The target was the Ig-like domain of the decoration protein from Escherichia phage T5.

Target sequence: PPLTLSKDLTASMSVEEGAALTLSVTATGGTGPYTYAWTKDGSPIPDASGATYTKPTAAAEDAGSYKVTVTDSKQVSKDSTTCAVTVNPTVPGG

Starting antibody Fv, numbered sequentially along each chain: VH: QITLKESGPTLVKPTQTLTLTCTVSGFSLTSNKVNWIRQPPGKALEWLGVIFLSGRANYNAAFMSRLTITKDNSKNQVVLTMNNMDPVDTATYYCAREERYPRGDSIAYWGQGTLVTVSS VL: DIQMTQSPSSLSASVGDRVTITCKASQDINRFVAWYQQKPGKAPKLLIYDASNLETGVPDRFSGSGYGTDFTFTISSLQPEDIATYFCQQLFEYPFTFGQGTKLEIK

The predicted pose of the binder on its target:
Amino acid sequence: PPLTLSKDLTASMSVEEGAALTLSVTATGGTGPYTYAWTKDGSPIPDASGATYTKPTAAAEDAGSYKVTVTDSKQVSKDSTTCAVTVNPTVPGG
Amino acid sequence: QITLKESGPTLVKPTQTLTLTCTVSGFSLTSNKVNWIRQPPGKALEWLGVIFLSGRANYNAAFMSRLTITKDNSKNQVVLTMNNMDPVDTATYYCAREERYPRGDSIAYWGQGTLVTVSS
Amino acid sequence: DIQMTQSPSSLSASVGDRVTITCKASQDINRFVAWYQQKPGKAPKLLIYDASNLETGVPDRFSGSGYGTDFTFTISSLQPEDIATYFCQQLFEYPFTFGQGTKLEIK
Repeated sequence: PPLTLSKDLTASMSVEEGAALTLSVTATGGTGPYTYAWTKDGSPIPDASGATYTKPTAAAEDAGSYKVTVTDSKQVSKDSTTCAVTVNPTVPGG
Repeated sequence: QITLKESGPTLVKPTQTLTLTCTVSGFSLTSNKVNWIRQPPGKALEWLGVIFLSGRANYNAAFMSRLTITKDNSKNQVVLTMNNMDPVDTATYYCAREERYPRGDSIAYWGQGTLVTVSS
Repeated sequence: DIQMTQSPSSLSASVGDRVTITCKASQDINRFVAWYQQKPGKAPKLLIYDASNLETGVPDRFSGSGYGTDFTFTISSLQPEDIATYFCQQLFEYPFTFGQGTKLEIK
């Protein structure tokens, strides 16, 4: 079976300022093991190499377009959906 | 050399407003977040809030109705204001610099702390 | 809010003993845990960051491990100067939350 993402990123998501931003995919098919390369706004995210990317305590600058490229052991690659992430500011008051 | 130092009154009467100033040195408030954390005597640390690079603040919901954190980048100062002080607010108050990737996620630099007593 | 449940609350051990302290998070917090030492009247001192990384200048008898919800802090051979309160902290999301602390005593 071909390399595919049985769980893909959504086209958009929002996260509250200060909460963790978590993006995750599940790869199936192809020939494992898989490697993962995450990008934000087209630039590689350093040290982000698993099926799940987590940014703790999200801030305004974490908003952007996120994508992961999954590569199998035979060098076949599959790109995720590009996810547009917005960060909602925390509203003061209780 | 990175330092943070809290200054302000050590005795406050109930209902009064507490104002504490954190003076920082060795780093810029335009590139580093500063947290306020307190510790009641003999009790656990309580996170109060953080001031972001932008000047926006994020507050612990338990305190946000009476807490304001501001900063002046050019004076290297972060200011905590807490209204309507009560004896239960007696604690040592710390300002501390938050460390994030790539240097690791922690609170690595703390001020010495200032004990604020709230009593008649 | 994420709760950090630390155990034990107090501990008495002899010089040279191996000491283990645990923290359990109320949800998955990845590796985003730090451990601190606090002596009376002093600010906390960072020992371990990102669950297992030793802070610069901290003796290597201190170590940490864990991922997800269960975290362990270890002193491999207790020294007299290690008398202090130790606590964990999650840095996964605001508000940051702390364990209640473990008061460590010698003997």

All structures and outcomes described here were computed rather than measured, and real binding may differ.

## Mutant 1: VL Y94G

In the starting design, VL Y94 of CDR-L3 lay against target G18 and T57 and shared a backbone hydrogen bond with G18. When it was changed to glycine, a large impairment of predicted binding followed.

The mutant could not be placed reliably on the target, and the starting design remained the running best. Glycine can still form backbone hydrogen bonds, so the likelier causes were the missing ring and a more flexible loop.

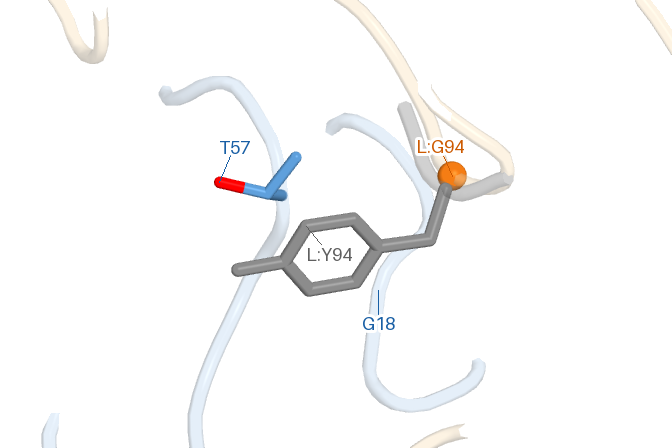
VL Y94G superimposed on the earlier pose near target G18 and T57, with the old side chain gray, the new residue orange and target residues blue. Here and below, any dashes link polar atoms that lie close in one sampled model; only those that persist from model to model count as bonds in the text.

## Mutant 2: VL E93D

VL E93, also in CDR-L3, rested on target A19. Shortening it to aspartate placed the mutant far below the running best in predicted binding.

No dependable model of the complex emerged. Because the edit preserved the negative charge, the loss probably reflected aspartate's shorter reach or its different backbone preferences.

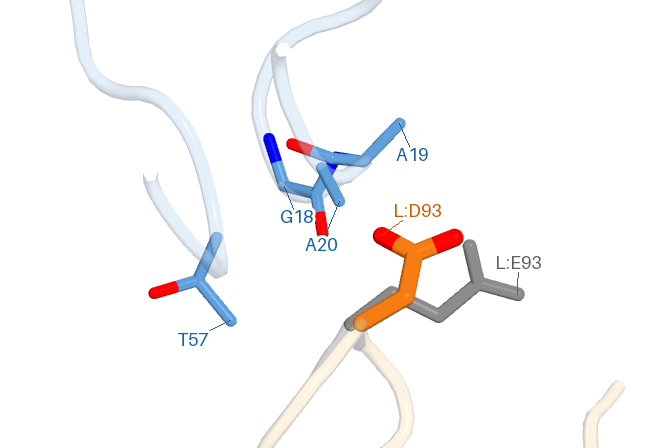
VL E93D superimposed on the earlier pose, with target G18, A19, A20 and T57.

## Mutant 3: VH R56K

VH R56 in CDR-H2 leaned on target P89 and hydrogen bonded to the backbone of T90. After its replacement by lysine, expected binding was greatly reduced.

The binder's position became uncertain, which suggested that positive charge alone was insufficient here. Arginine ends in a flat group that donates hydrogen bonds in several directions, a geometry that lysine's amine cannot reproduce.

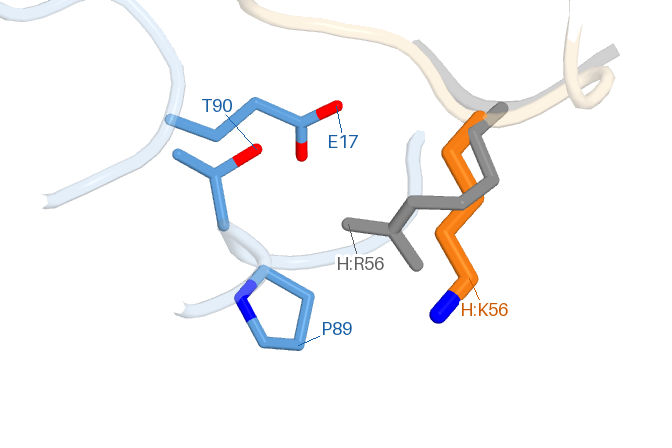
VH R56K with target E17, P89 and T90.

## Mutant 4: VL Y94E

This edit put glutamate in place of VL Y94, the tyrosine covering target G18 and T57. The mutant was predicted to underperform the running best by a wide margin.

Its contacts could not be assigned with confidence. A carboxylate is costly to remove from water and probably made a poor substitute for a ring on this uncharged patch, especially with target E17 nearby.

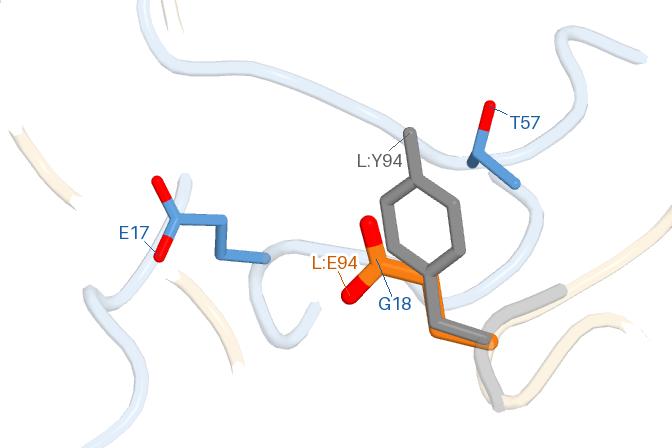
VL Y94E superimposed on the earlier pose, with target E17, G18 and T57.

## Mutant 5: VL F92S

VL F92 in CDR-L3 contacted target A20 and T54, while its backbone hydrogen bonded to that of T57. The serine mutant was dropped, as its computed binding was far worse.

It had no well-defined placement on the target. Small, polar serine presumably could not replace the phenyl ring's hydrophobic contact, which may also have steadied the backbone bond.

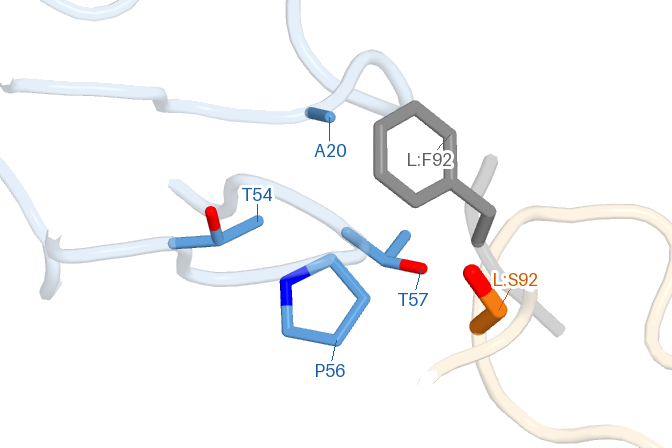
VL F92S with target A20, T54, P56 and T57.

## Mutant 6: VH N58D

VH N58 in CDR-H2, which only grazed target E17 and T90, was changed to aspartate. The prediction flagged this mutant as probably binding far more loosely than the running best.

No trustworthy pose was obtained. Asparagine and aspartate are nearly identical in shape, so repulsion between the new charge and target E17 was a plausible cause. Even a marginal contact position can be sensitive to charge.

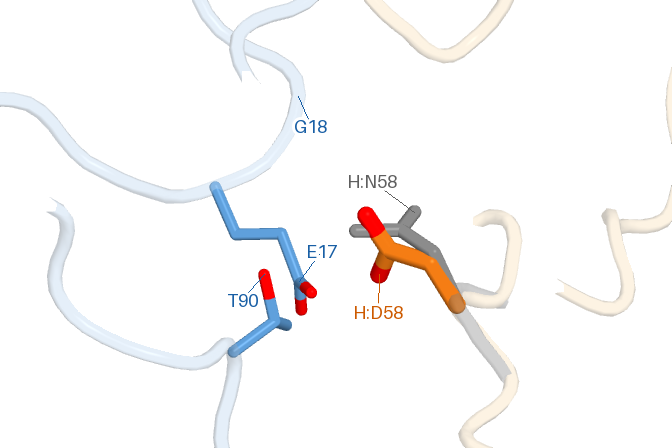
VH N58D superimposed on the earlier pose, with target E17, G18 and T90.

## Mutant 7: VH R56Q

Glutamine replaced VH R56, the arginine that met target P89 and the T90 backbone. The predicted consequence was a severe impairment of binding.

The complex was too uncertain to inspect. Glutamine can donate hydrogen bonds, but that ability alone seemed no more adequate than lysine's charge had been.

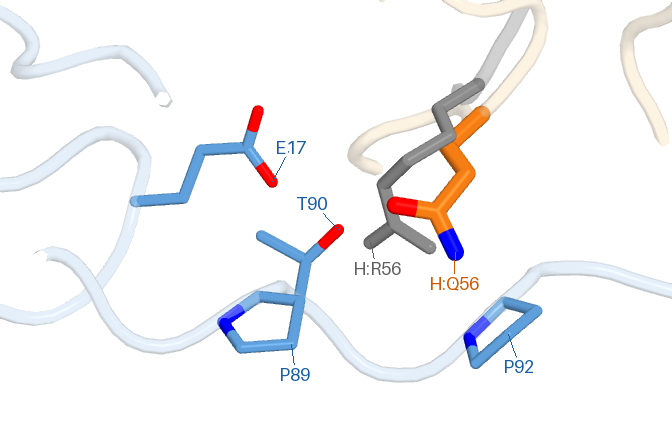
VH R56Q with target E17, P89, T90 and P92.

## Mutant 8: VL F96D

VL F96 in CDR-L3 pressed against target T57. With aspartate in its place, modelled binding fell far below that of the running best.

The mutant lacked a credible bound arrangement. Target T57 had also been engaged by VL F92, VL Y94 and VH R100, so the edit probably traded a nonpolar contact for a poorly solvated charge in a crowded part of the interface.

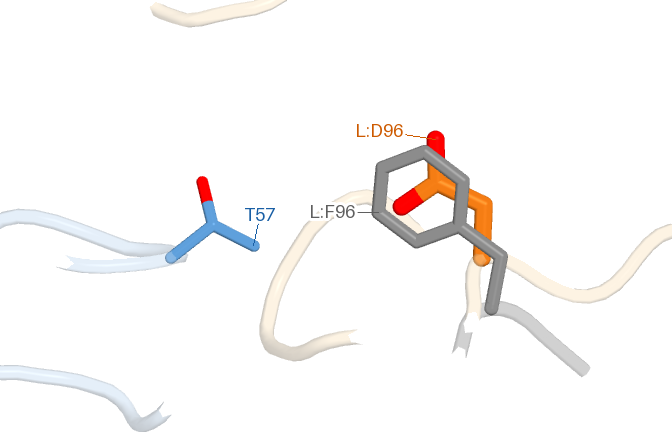
VL F96D with target T57.

## Mutant 9: VH R56H

Histidine was substituted for VH R56, beside target P89 and T90. Predicted binding after the edit was essentially unchanged, and arginine was retained.

VH H56 hydrogen bonded to target E17 and T90 and lay against T90. Histidine and arginine both carry flat groups with more than one nitrogen, which may explain why they suited a site where lysine and glutamine fared poorly.

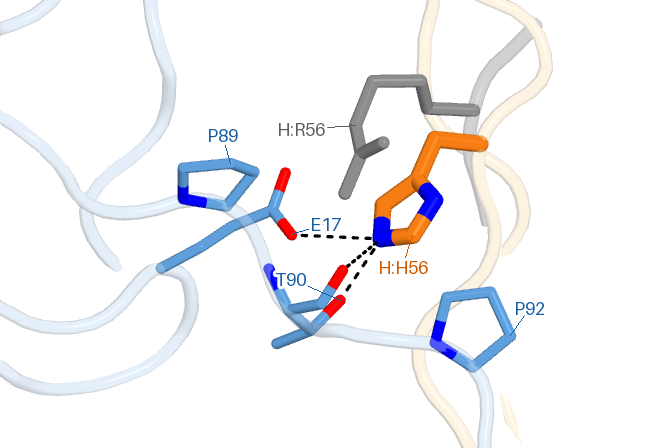
VH R56H with target E17, P89, T90 and P92.

## Mutant 10: VL L91G

VL L91 in CDR-L3 made only glancing contact with target P56 and T57. The binder carrying glycine here outperformed the starting design in predicted binding and became the running best.

VL G91 was just as peripheral, but contacts shifted elsewhere. VH F52 reached target A59, and VH Y101 gained target I45 while giving up its packing and a hydrogen bond at D47. VH K33 also approached the similarly charged target K55. Removing leucine may have let the loops settle differently, although the local contacts did not explain the gain.

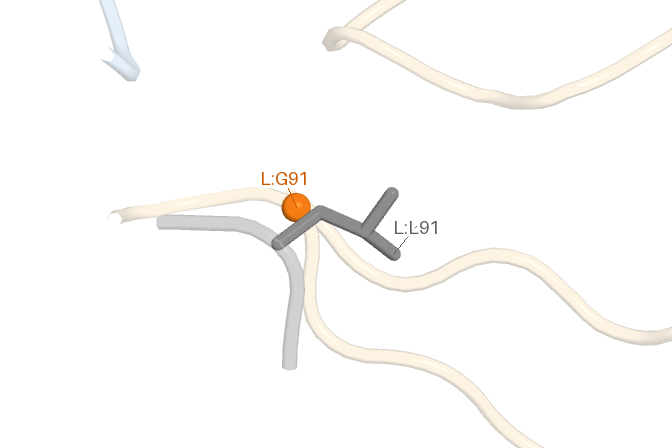
VL L91G, with no target residue close enough to be drawn.

## Mutant 11: VH Y101R

In the new running best, VH Y101 of CDR-H3 nestled among target I45, Y53 and K55 and hydrogen bonded to the backbones of P46 and D47. Changing it to arginine brought neither gain nor loss in predicted binding, and the edit was not kept.

VH R101 made no persistent target contact, and VH D105 lost hold of target T57. However, VH R103 engaged target D47, and VH K33 no longer sat close to target K55. These adjustments may have offset the lost contacts.

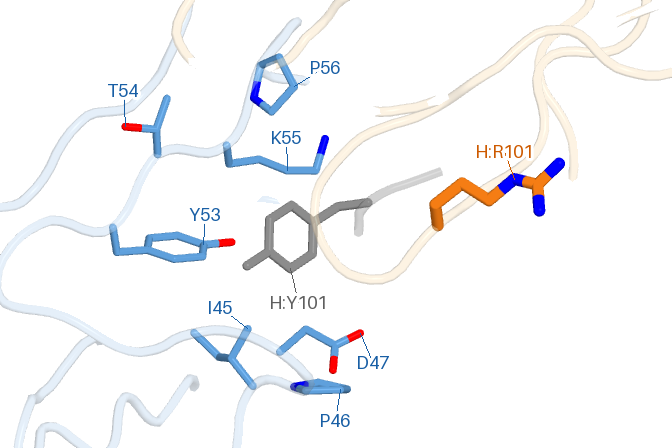
VH Y101R with target I45, P46, D47, Y53 and K55.

## Mutant 12: VH R56K

With VL G91 in place, VH R56 formed a salt bridge to target E17 as well as touching P89. Lysine on this background was predicted to give far looser binding than the running best.

VH K56 merely skimmed target E17, P89 and several residues beyond it, and VH Y101 lost its hydrogen bond to the target D47 backbone. Lysine kept the charge without keeping the salt bridge, again pointing to the importance of geometry.

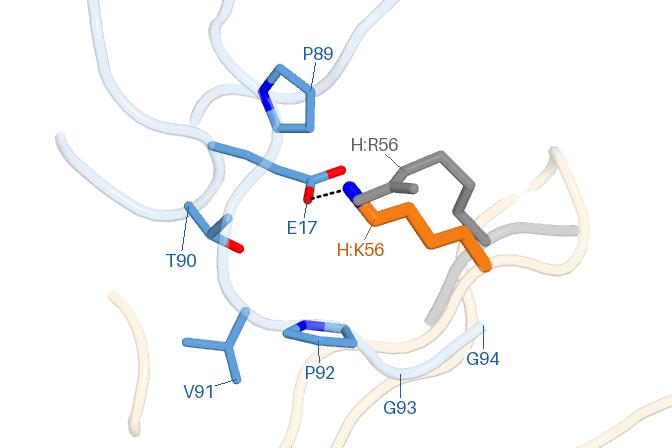
VH R56K with target E17 and the stretch from P89 to G94.

## Mutant 13: VH K33R

VH K33 in CDR-H1, which sat near the positive charge of target K55, was changed to arginine. An enhancement of predicted binding followed, and this mutant, still carrying VL L91G, became the running best.

VH R33 formed salt bridges with target E61 and D62 and hydrogen bonded to both the side chain and backbone of T57. VH N58 also gained a hydrogen bond to target E17. Target K55 remained close, so the benefit probably came from arginine's longer, broader side chain finding enough partners to outweigh the repulsion.

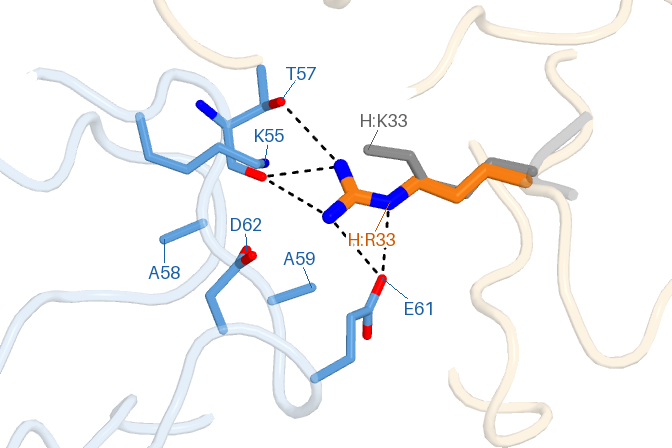
VH K33R with target K55, T57, E61 and D62.

## Mutant 14: VH F52K

VH F52 in CDR-H2 lay across target E17 and A59. Exchanging it for lysine put the mutant below the running best in computed binding.

VH K52 made a salt bridge with target E17 but no longer covered A59. Meanwhile, VH R33 lost its salt bridge to target D62, and the hydrogen bond from VH N58 moved to the E17 backbone. The new ion pair apparently did not repay the loss of the ring and the disturbance to its neighbours.

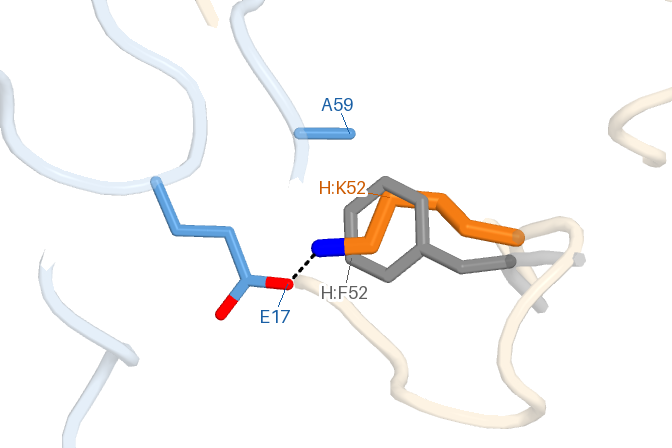
VH F52K with target E17 and A59.

## Mutant 15: VL Y94S

Serine replaced VL Y94, which still touched target G18 and T57. Expected binding was reduced relative to the running best.

VL S94 preserved the contact and backbone hydrogen bond with target G18 but did not reach T57, and VH N58 lost its bond to target E17. A hydroxyl group without the ring seemed too little to fill the site.

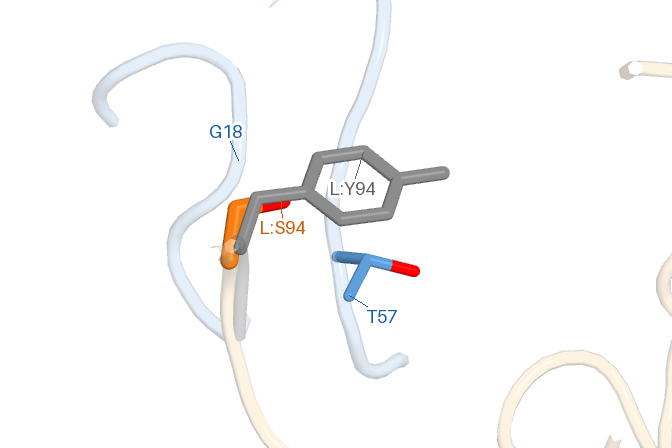
VL Y94S with target G18 and T57.

## Mutant 16: VL Y94V

VL Y94, over target G18 and T57, was next changed to the nonpolar, branched valine. This mutant underperformed the running best in predicted binding.

VL V94 touched both residues and kept the backbone bond. Elsewhere, however, VH N58 lost its bond to target E17, and VH Y101 parted from target P46. Tyrosine's bulk may therefore have helped to seat the whole Fv, a role that none of the smaller replacements appeared to fill.

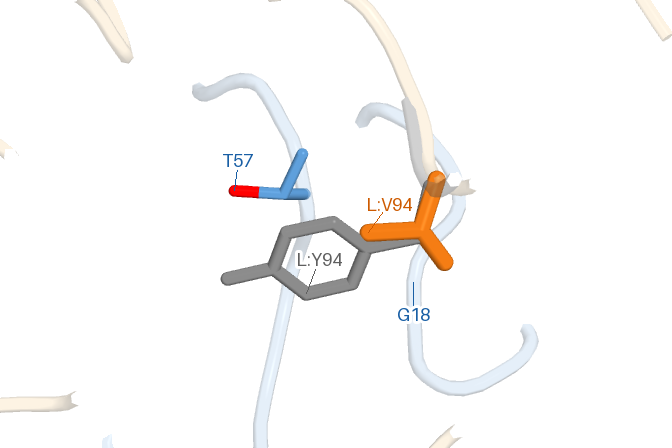
VL Y94V with target G18 and T57.

## Mutant 17: VH N58Y

VH N58, now hydrogen bonded to target E17, was changed to tyrosine. The mutant showed no real gain or loss in modelled binding, so asparagine stayed.

VH Y58 rested against target E17 and T90, apparently making up for the hydrogen bond with surface contact. Taken with the aspartate result, this suggested that the position tolerated extra bulk more readily than negative charge.

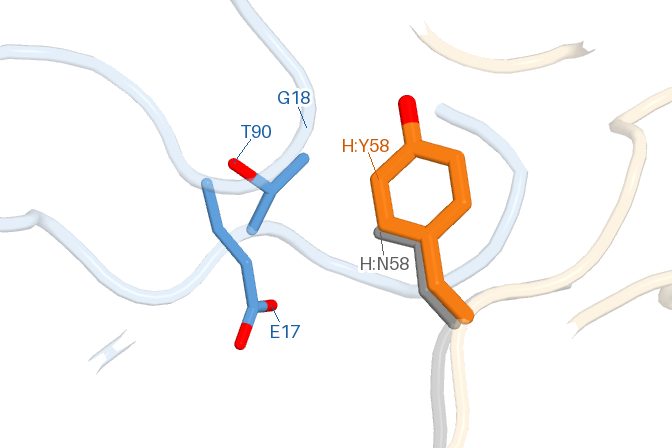
VH N58Y with target E17, G18 and T90.

## Mutant 18: VL G91H

Histidine replaced VL G91, at the fringe of target P56 and T57. Its predicted binding was probably indistinguishable from that of the running best, and glycine was retained.

VL H91 itself scarcely met the target. VH E98 gained a hydrogen bond to target T57 and VH D105 a salt bridge to target K55, while VH Y101 shifted from target I45, P46 and Y53 toward D47. Since bulky histidine was tolerated, the earlier gain seemed to owe more to removing leucine than to glycine's small size.

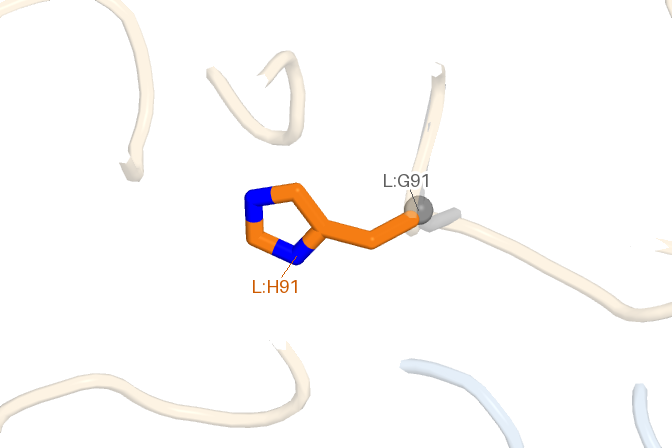
VL G91H, with no target residue close enough to be drawn.

## The resulting design

The best design overall was mutant 13, which combined VL L91G with VH K33R. It was predicted to bind far better than the starting design, and its interface was modelled with confidence.

Final sequence: VH: QITLKESGPTLVKPTQTLTLTCTVSGFSLTSNRVNWIRQPPGKALEWLGVIFLSGRANYNAAFMSRLTITKDNSKNQVVLTMNNMDPVDTATYYCAREERYPRGDSIAYWGQGTLVTVSS VL: DIQMTQSPSSLSASVGDRVTITCKASQDINRFVAWYQQKPGKAPKLLIYDASNLETGVPDRFSGSGYGTDFTFTISSLQPEDIATYFCQQGFEYPFTFGQGTKLEIK

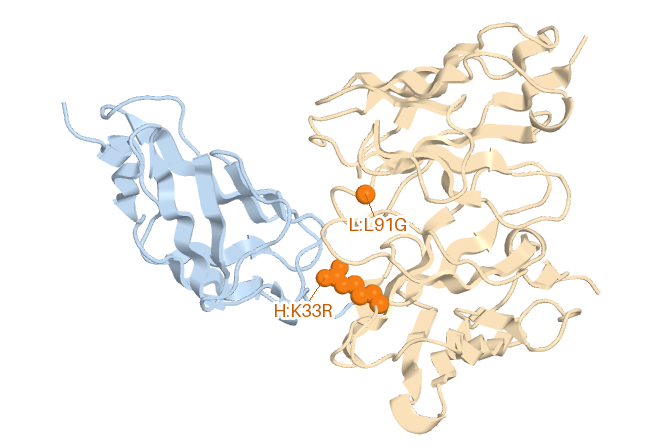
The whole final complex, with the target pale blue, the binder pale orange, and VL L91G and VH K33R as orange spheres.

The predictions favored a binder that surrounded target T57 and the G18 to A20 loop with the aromatic side chains of VL F92, Y94 and F96, supported by backbone hydrogen bonds. Beside these, they preferred arginine at VH 33 to link target T57 with E61 and D62. Around target E17, they favored phenylalanine at VH 52, arginine or histidine at VH 56, and a neutral asparagine or tyrosine at VH 58. Glycine or histidine suited VL 91, and VH 101 accepted arginine despite tyrosine's extensive contacts.

The edits to avoid, on this computed evidence, were small or acidic replacements for the CDR-L3 rings, aspartate at VL 93 or VH 58, lysine at VH 52, and lysine or glutamine at VH 56. Matching the target's charges appeared to help only when the side chain also had the shape and reach to meet its partners.